Scientist: The target is a bacterial DUF4145 domain-containing protein: MTIHSYSKLEIATQQLDTALMLYFEDKNYFSVITLAGAAEEILAVYLKLHKQPNAFEEMLDSSLLIGELLYNSKGSRDSMYKTINRVKNGSKHMKGRDDINIQCNLKEEAQNILDRAVSNFYTLMTFENLNETSLMKKFNSQLVSK

The starting design is a 64-residue minibinder: MKEEILEAVKKLLRKAKRSPKGSANKKGYLDLAQMVVDYVEDNASDDDDLEFLEELEDLIDEFA

Backbone model:
Amino acid sequence: MTIHSYSKLEIATQQLDTALMLYFEDKNYFSVITLAGAAEEILAVYLKLHKQPNAFEEMLDSSLLIGELLYNSKGSRDSMYKTINRVKNGSKHMKGRDDINIQCNLKEEAQNILDRAVSNFYTLMTFENLNETSLMKKFNSQLVSK
Amino acid sequence: MKEEILEAVKKLLRKAKRSPKGSANKKGYLDLAQMVVDYVEDNASDDDDLEFLEELEDLIDEFA
Repeated sequence: MTIHSYSKLEIATQQLDTALMLYFEDKNYFSVITLAGAAEEILAVYLKLHKQPNAFEEMLDSSLLIGELLYNSKGSRDSMYKTINRVKNGSKHMKGRDDINIQCNLKEEAQNILDRAVSNFYTLMTFENLNETSLMKKFNSQLVSK
Repeated sequence: MKEEILEAVKKLLRKAKRSPKGSANKKGYLDLAQMVVDYVEDNASDDDDLEFLEELEDLIDEFA
């Protein structure tokens, strides 16, 4: 039995590439959400190490700023985090009888999480020796052209 | 308050412009900008408010 060492960047890249493969096959969107969500989180930590914002935090900060500006409401960062990540976290955990079902637009959730993970990857490419995969190029070209 | 709203809309539109076309982030920033405009519209009561609303709407329309 041989124990091997794997970098977290390698793990995140493989998770994201597999999530993209499943997404383009129009299958297994819960697997897409879990794999892309894991990659998003790993890449976000690397961005933090480089003192760069990640895609999720930028959107969260903007949403909190608007809520405070318009309604004098100090939004809960934790509450918004849970809301935005509800489907990702709910597809990994079961908390009992009040947590049997998840209601969502599944493809839209998968697209949103993939977009955040891919955005984090591209931002990190300027700081780390990472290479765009063909599926990332395909996903990004659909966003740019539309 | 109008100055702060204007700067917030401009900031949101700059973030949208830097986001890839069709991305969830770009849509999110544009949705937030529209939410601000809708708030101003719902609270508009005089000619100055309506003129300010037009300014905000023009900023969003000029985005492309």

Where do they meet?

Colleague: On target helices. The binder's first two helices cover a largely hydrophobic patch around the target's Ile66, Leu69 and Leu70, while their connecting loop and the start of helix 2 approach its Asp115 and Leu143. All structures and binding effects here are computed, not measured.

Scientist: I predict L12S/K21N impairs recognition of the target. True?

Colleague: True, predicted recognition suffers, and the mutant has no reliable pose. Leu12 rested on the target's Ile66, and loop residue Lys21 made a backbone hydrogen bond with its Val144. Serine offers less hydrophobic surface, but either mutation could be responsible.

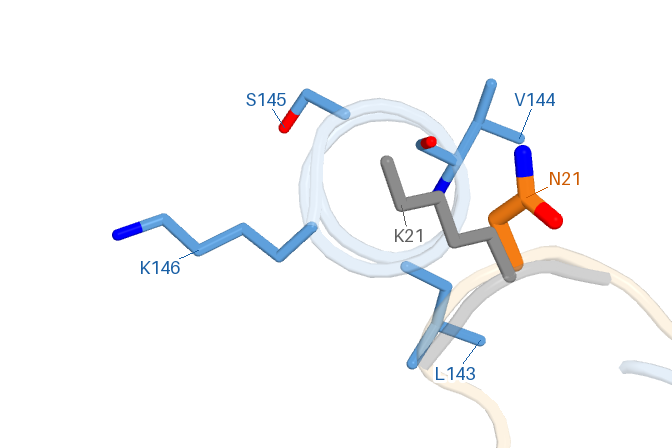
K21N on the earlier pose near target Leu143 to Lys146, with the old side chain gray, the new orange and target residues blue. Here and below, any dashes link polar atoms that lie close in one sampled model; the text goes by what most predictions agree on, which may be fewer bonds.

Scientist: True or false: A24N/N25L binds less tightly in the model.

Colleague: False; it is predicted to bind more tightly and becomes the running best. Early in helix 2, Asn24 adds a hydrogen bond to the target's Asn112 and keeps the backbone bond to Asp115. Leu25 trades its predecessor's backbone bond for packing against Asp115. Either may help.

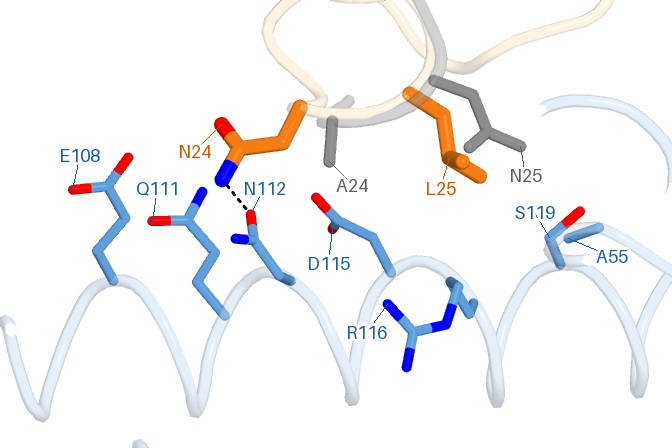
A24N/N25L beside target Asn112, Asp115 and Arg116.

Scientist: Could G22A/M35V cost the binder some grip?

Colleague: Yes, the predicted grip loosens. In the loop, Ala22 leans on the target's Leu143 and Val144, adding contact that glycine lacked. In helix 2, Val35 grazes Leu70, whereas methionine also reached Tyr71. The contacts give no clear explanation.

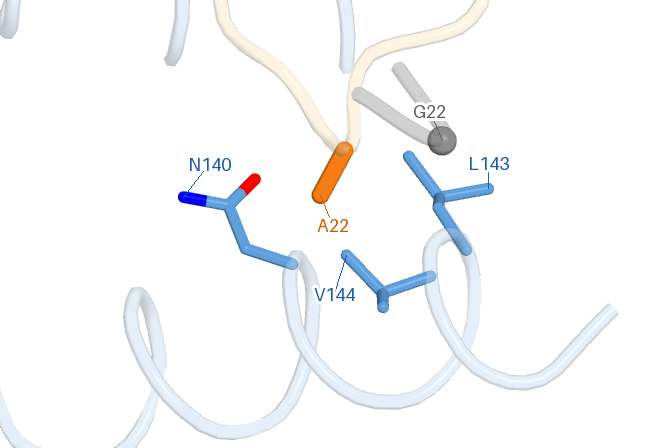
G22A near target Asn140, Leu143 and Val144.

Scientist: Is M1A/V36I predicted to be the better binder?

Colleague: No, far worse, with no dependable placement. Met1 only brushed the target's Leu69, but Val36 in helix 2 sat against Ile66 and Leu70. Isoleucine's extra carbon may crowd that fit, though the mutations aren't separated.

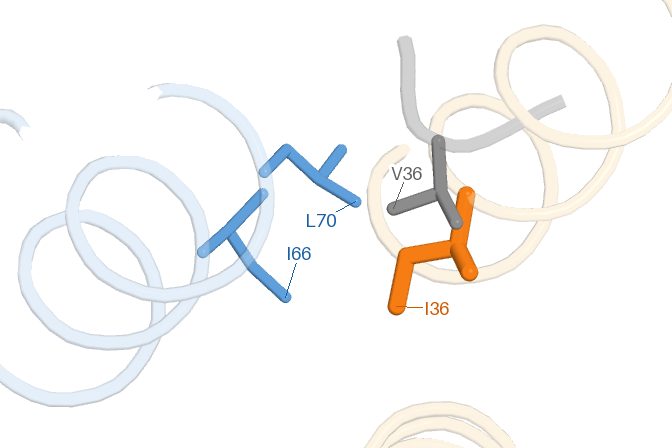
V36I beside target Ile66 and Leu70.

Scientist: Suppose I say A8W impairs recognition. True?

Colleague: True, predicted recognition falls sharply, and the pose becomes uncertain. Ala8 in helix 1 lightly touched the target's Ile66 and Leu69. That gap probably suits a methyl group and cannot hold a bulky indole.

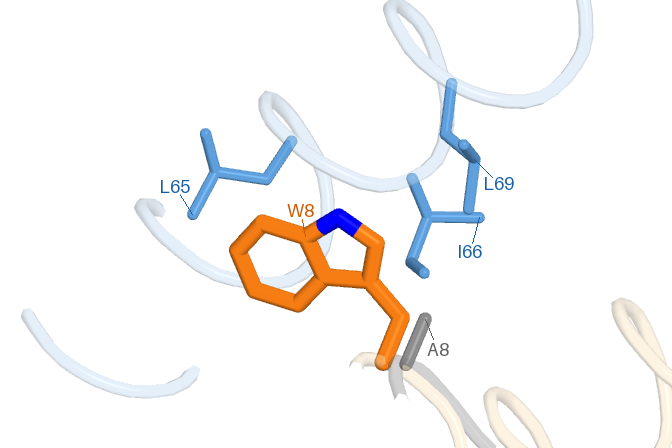
A8W facing target Leu65, Ile66 and Leu69.

Scientist: True or false: P20N/L25Q binds less tightly than the running best.

Colleague: True, by the prediction. In the loop, Asn20 hydrogen-bonds to the target's Asn140. Gln25 replaces leucine's packing with a backbone bond to Asp115 and a hydrogen bond to Ser119. Such bonds may not repay the cost of taking polar groups out of water.

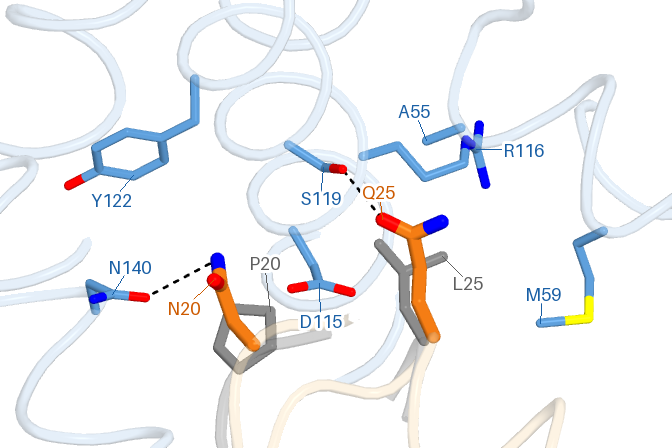
P20N/L25Q near target Asp115, Ser119 and Asn140.

Scientist: Could G22V loosen the binder's hold?

Colleague: Yes, the modelled hold weakens, although valine presses against the target's Asn140 and Val144, where glycine made only glancing contacts nearby. Perhaps the loop needs glycine's backbone freedom more than extra contact.

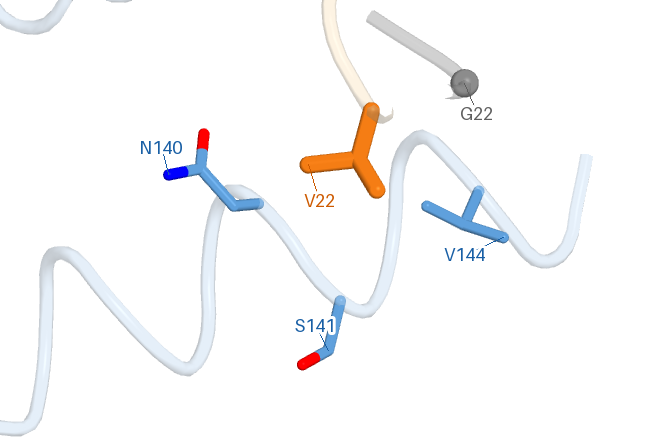
G22V near target Asn140, Ser141 and Val144.

Scientist: Does G22A/S23T make a better binder?

Colleague: No, predicted worse. Both loop residues now skim the target's Asn140 instead of Leu143, and the binder shifts. Despite some new packing, Asn24 loses its hydrogen bond to Asn112, Tyr29 its bond to Met59's backbone, and Leu25 its contact with Asp115. The altered loop may displace helix 2.

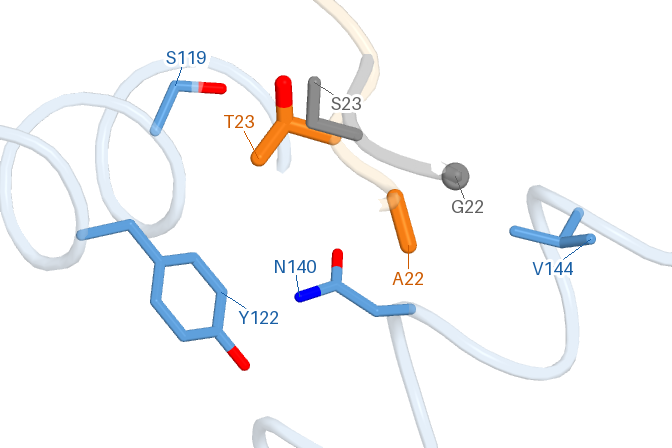
G22A/S23T near target Ser119, Tyr122 and Asn140.

Scientist: My guess is that P20Q/S45E impairs recognition. True?

Colleague: Not true; predicted recognition improves, making this the running best. Gln20 brushes the target's Asn140 and Leu143 just as proline did, and loop position 45 has no lasting target contact either way. The contacts don't explain the gain.

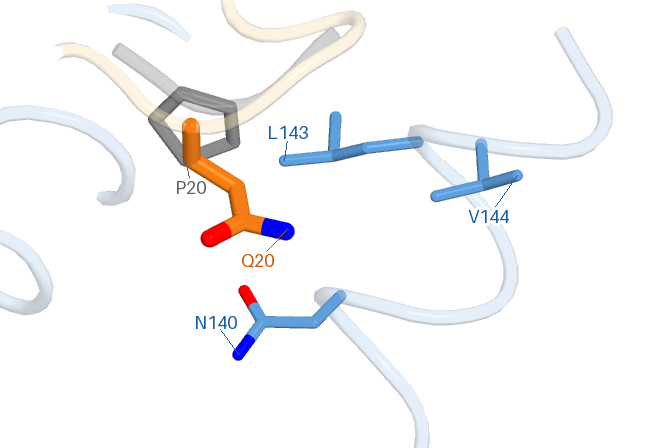
P20Q near target Asn140, Leu143 and Val144.

Scientist: True or false: K21R/L32F binds less tightly.

Colleague: True, predicted binding weakens. Arg21 settles on the target's Val144, and Phe32 in helix 2 adds Ile66 to leucine's contacts with Ser62 and Ser63. New bonds reach Glu58's backbone, but the binder's Ile5, Leu12 and Leu25 lose their packing on Leu69, Ile66 and Ala55, respectively. The ring may prop helix 1 away.

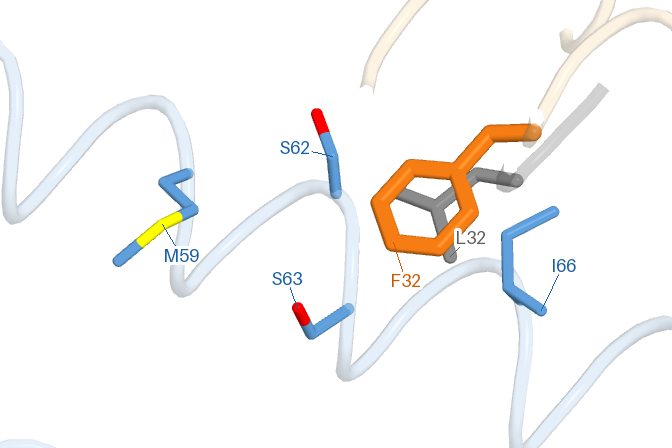
L32F against target Ser62, Ser63 and Ile66.

Scientist: Could I5Y cost some grip?

Colleague: No, the predicted grip tightens, and this becomes the running best. Ile5 in helix 1 lay against the target's Leu69; tyrosine covers Leu70 too, and the binder's Lys21 gains contact with Val144. A broad ring probably suits this pair of leucines.

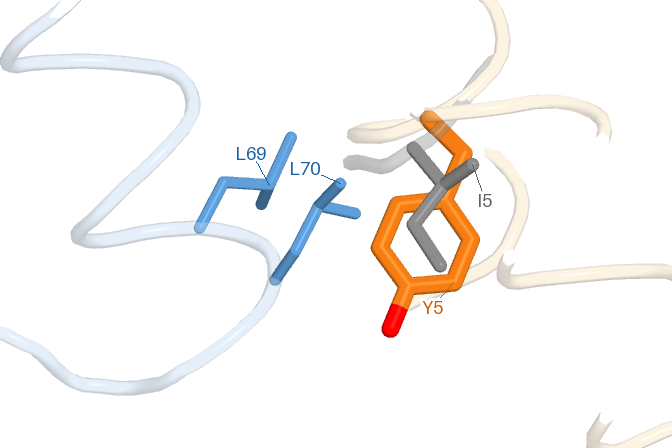
I5Y beside target Leu69 and Leu70.

Scientist: Is K11M/S19K predicted to bind better?

Colleague: Yes, predicted better, so it is carried forward. Loop residue Ser19 had no stable contact, whereas lysine forms a salt bridge with the target's Glu58 and a hydrogen bond with Ser119. Met11 in helix 1 only grazes Ser62 and Leu65. The charge pairing is the likelier cause, though it isn't isolated.

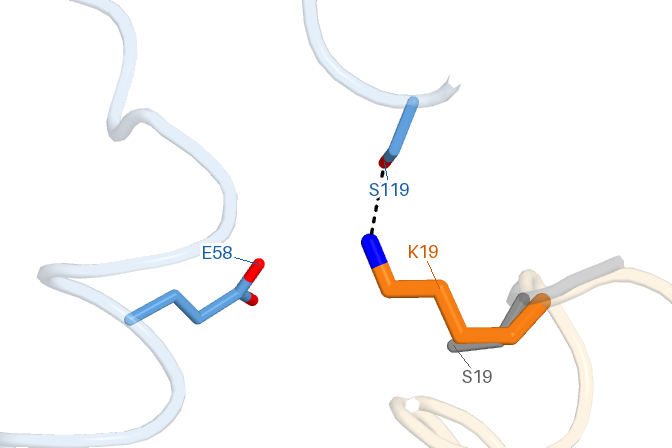
S19K with target Glu58 and Ser119.

Scientist: Here's a claim: A8Q/V36E impairs recognition. True?

Colleague: True, predicted recognition drops greatly, leaving no trustworthy pose. Ala8 and Val36 both faced the target's hydrophobic patch around Ile66. Glutamine adds bulk and polarity, and glutamate would put a charge against nonpolar side chains. Either could be enough.

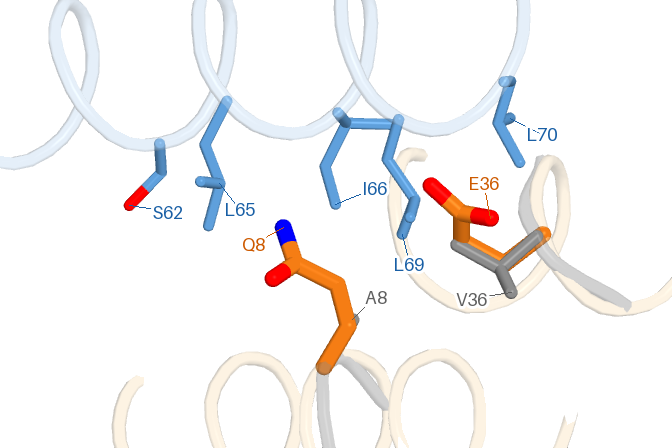
A8Q/V36E on the earlier pose, near target Ile66, Leu69 and Leu70.

Scientist: True or false: E4P/D58S binds less tightly.

Colleague: False; predicted binding is roughly equal, so the running best stays. Pro4 retains only a light touch on the target's Leu69, suggesting Glu4's packing there matters little. The binder's position 58, in helix 3, makes no consistent target contact.

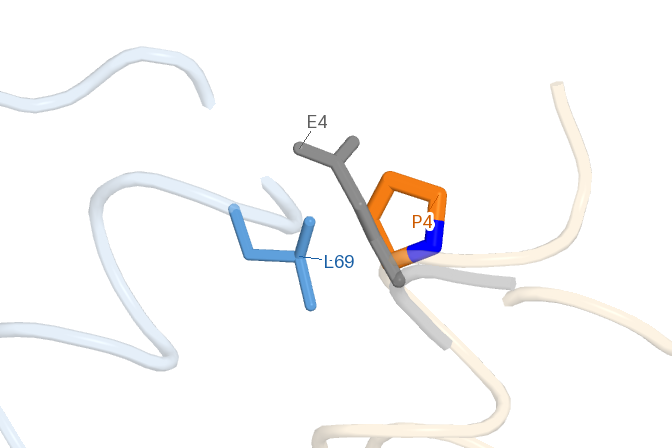
E4P beside target Leu69.

Scientist: Could G22S/L25A weaken the grip?

Colleague: Yes, the predicted grip loosens greatly. Ser22 gains hydrogen bonds to the target's Asp115 and Asn140, but Gln20 loses its contact with Asn140. Ala25 makes a backbone bond to Asp115 yet gives up leucine's packing against Asp115 and Arg116. Lost packing and a constrained loop may both contribute.

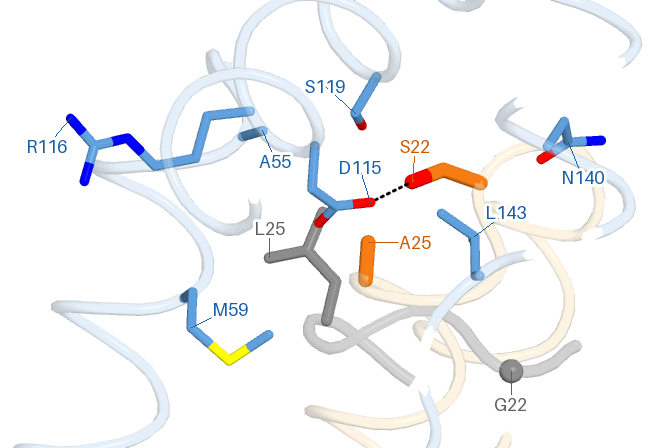
G22S/L25A near target Asp115, Arg116 and Asn140.

Scientist: Is K2R/E55M the better binder in the model?

Colleague: No, predicted comparable, and it isn't kept. Neither position, in helices 1 and 3, engages the target before or after, which probably explains the tolerance.

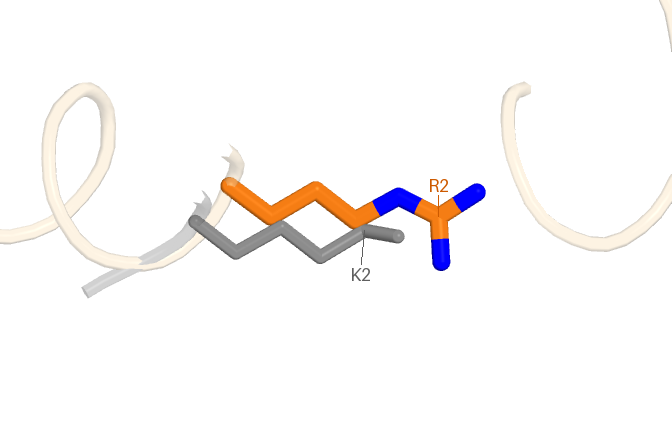
K2R, with no target residue close enough to draw.

Scientist: E4K/N24E would impair recognition. True?

Colleague: Not true; predicted recognition stays steady, as does the running best. Lys4 rests on the target's Leu69 as glutamate did. Glu24 exchanges the hydrogen bonds to Asn112 and Asp115 for packing against Asp115, and Lys19 loses its bond to Ser119. Leu25's added contact with Ala55 may compensate.

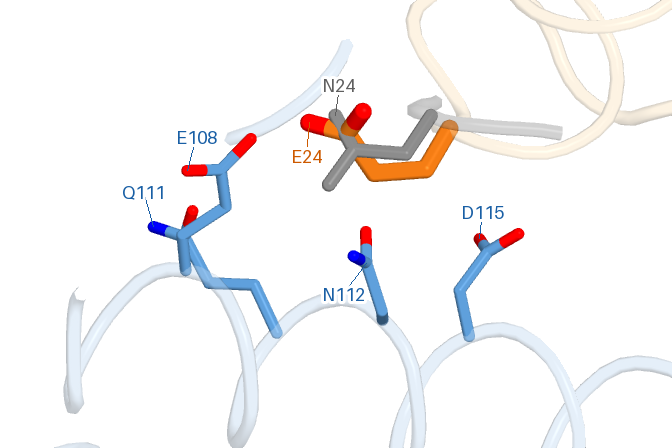
N24E near target Asn112 and Asp115.

Scientist: True or false: L12Y/K15Y binds less tightly.

Colleague: True, it is predicted to bind less tightly. In helix 1, Tyr12 keeps leucine's contact with the target's Ile66 and hydrogen-bonds to the backbone of Ser62 and Ile66. Tyr15 still lies against Glu58 but forfeits lysine's salt bridge. Packing grows in places, yet Tyr5 leaves Leu70 and Asn24 loses its hydrogen bonds. The lost charge or added bulk could be responsible.

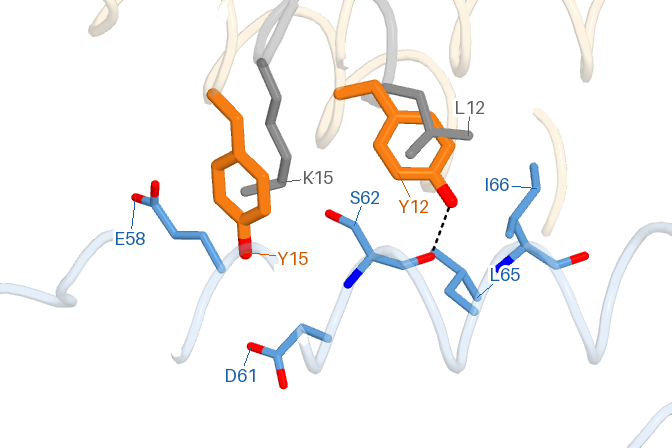
L12Y/K15Y near target Glu58, Ser62 and Ile66.

Scientist: Which design comes out best overall?

Colleague: The one carrying I5Y/K11M/S19K/P20Q/A24N/N25L/S45E, predicted to bind far better than the start, with a confidently modelled interface: MKEEYLEAVKMLLRKAKRKQKGSNLKKGYLDLAQMVVDYVEDNAEDDDDLEFLEELEDLIDEFA

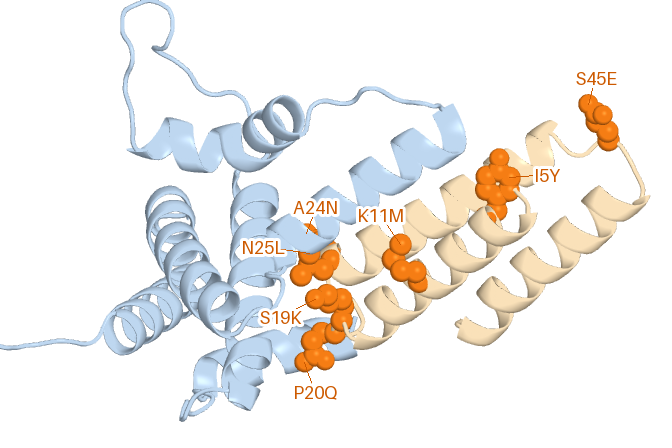
The final complex, with the target pale blue, the binder pale orange and changed side chains as orange spheres.

Scientist: So what does this target want from a binder?

Colleague: The predictions favor a closely fitted hydrophobic face over the target's Ile66, Leu69 and Leu70: an aromatic ring at binder position 5, a small residue at 8, and aliphatic side chains at Leu12, Leu32 and Val36. The binder's Tyr29 and Tyr39, unchanged throughout, add packing and hydrogen bonds to the backbone of the target's Met59 and Leu70.

They also favor positive charge around the target's Glu58, supplied by Lys15, Arg18 and Lys19, along with glycine at binder position 22 and leucine at 25, against the target's Asp115 and Arg116. Positions 4 and 24 appear more forgiving.

They disfavor bulk at 8 and replacing Gly22. With less certainty, since those mutations came in pairs, they disfavor rings at 12 and 32, a larger or charged residue at 36, and a small or polar one at 25. An added contact is worth little if it unsettles the others.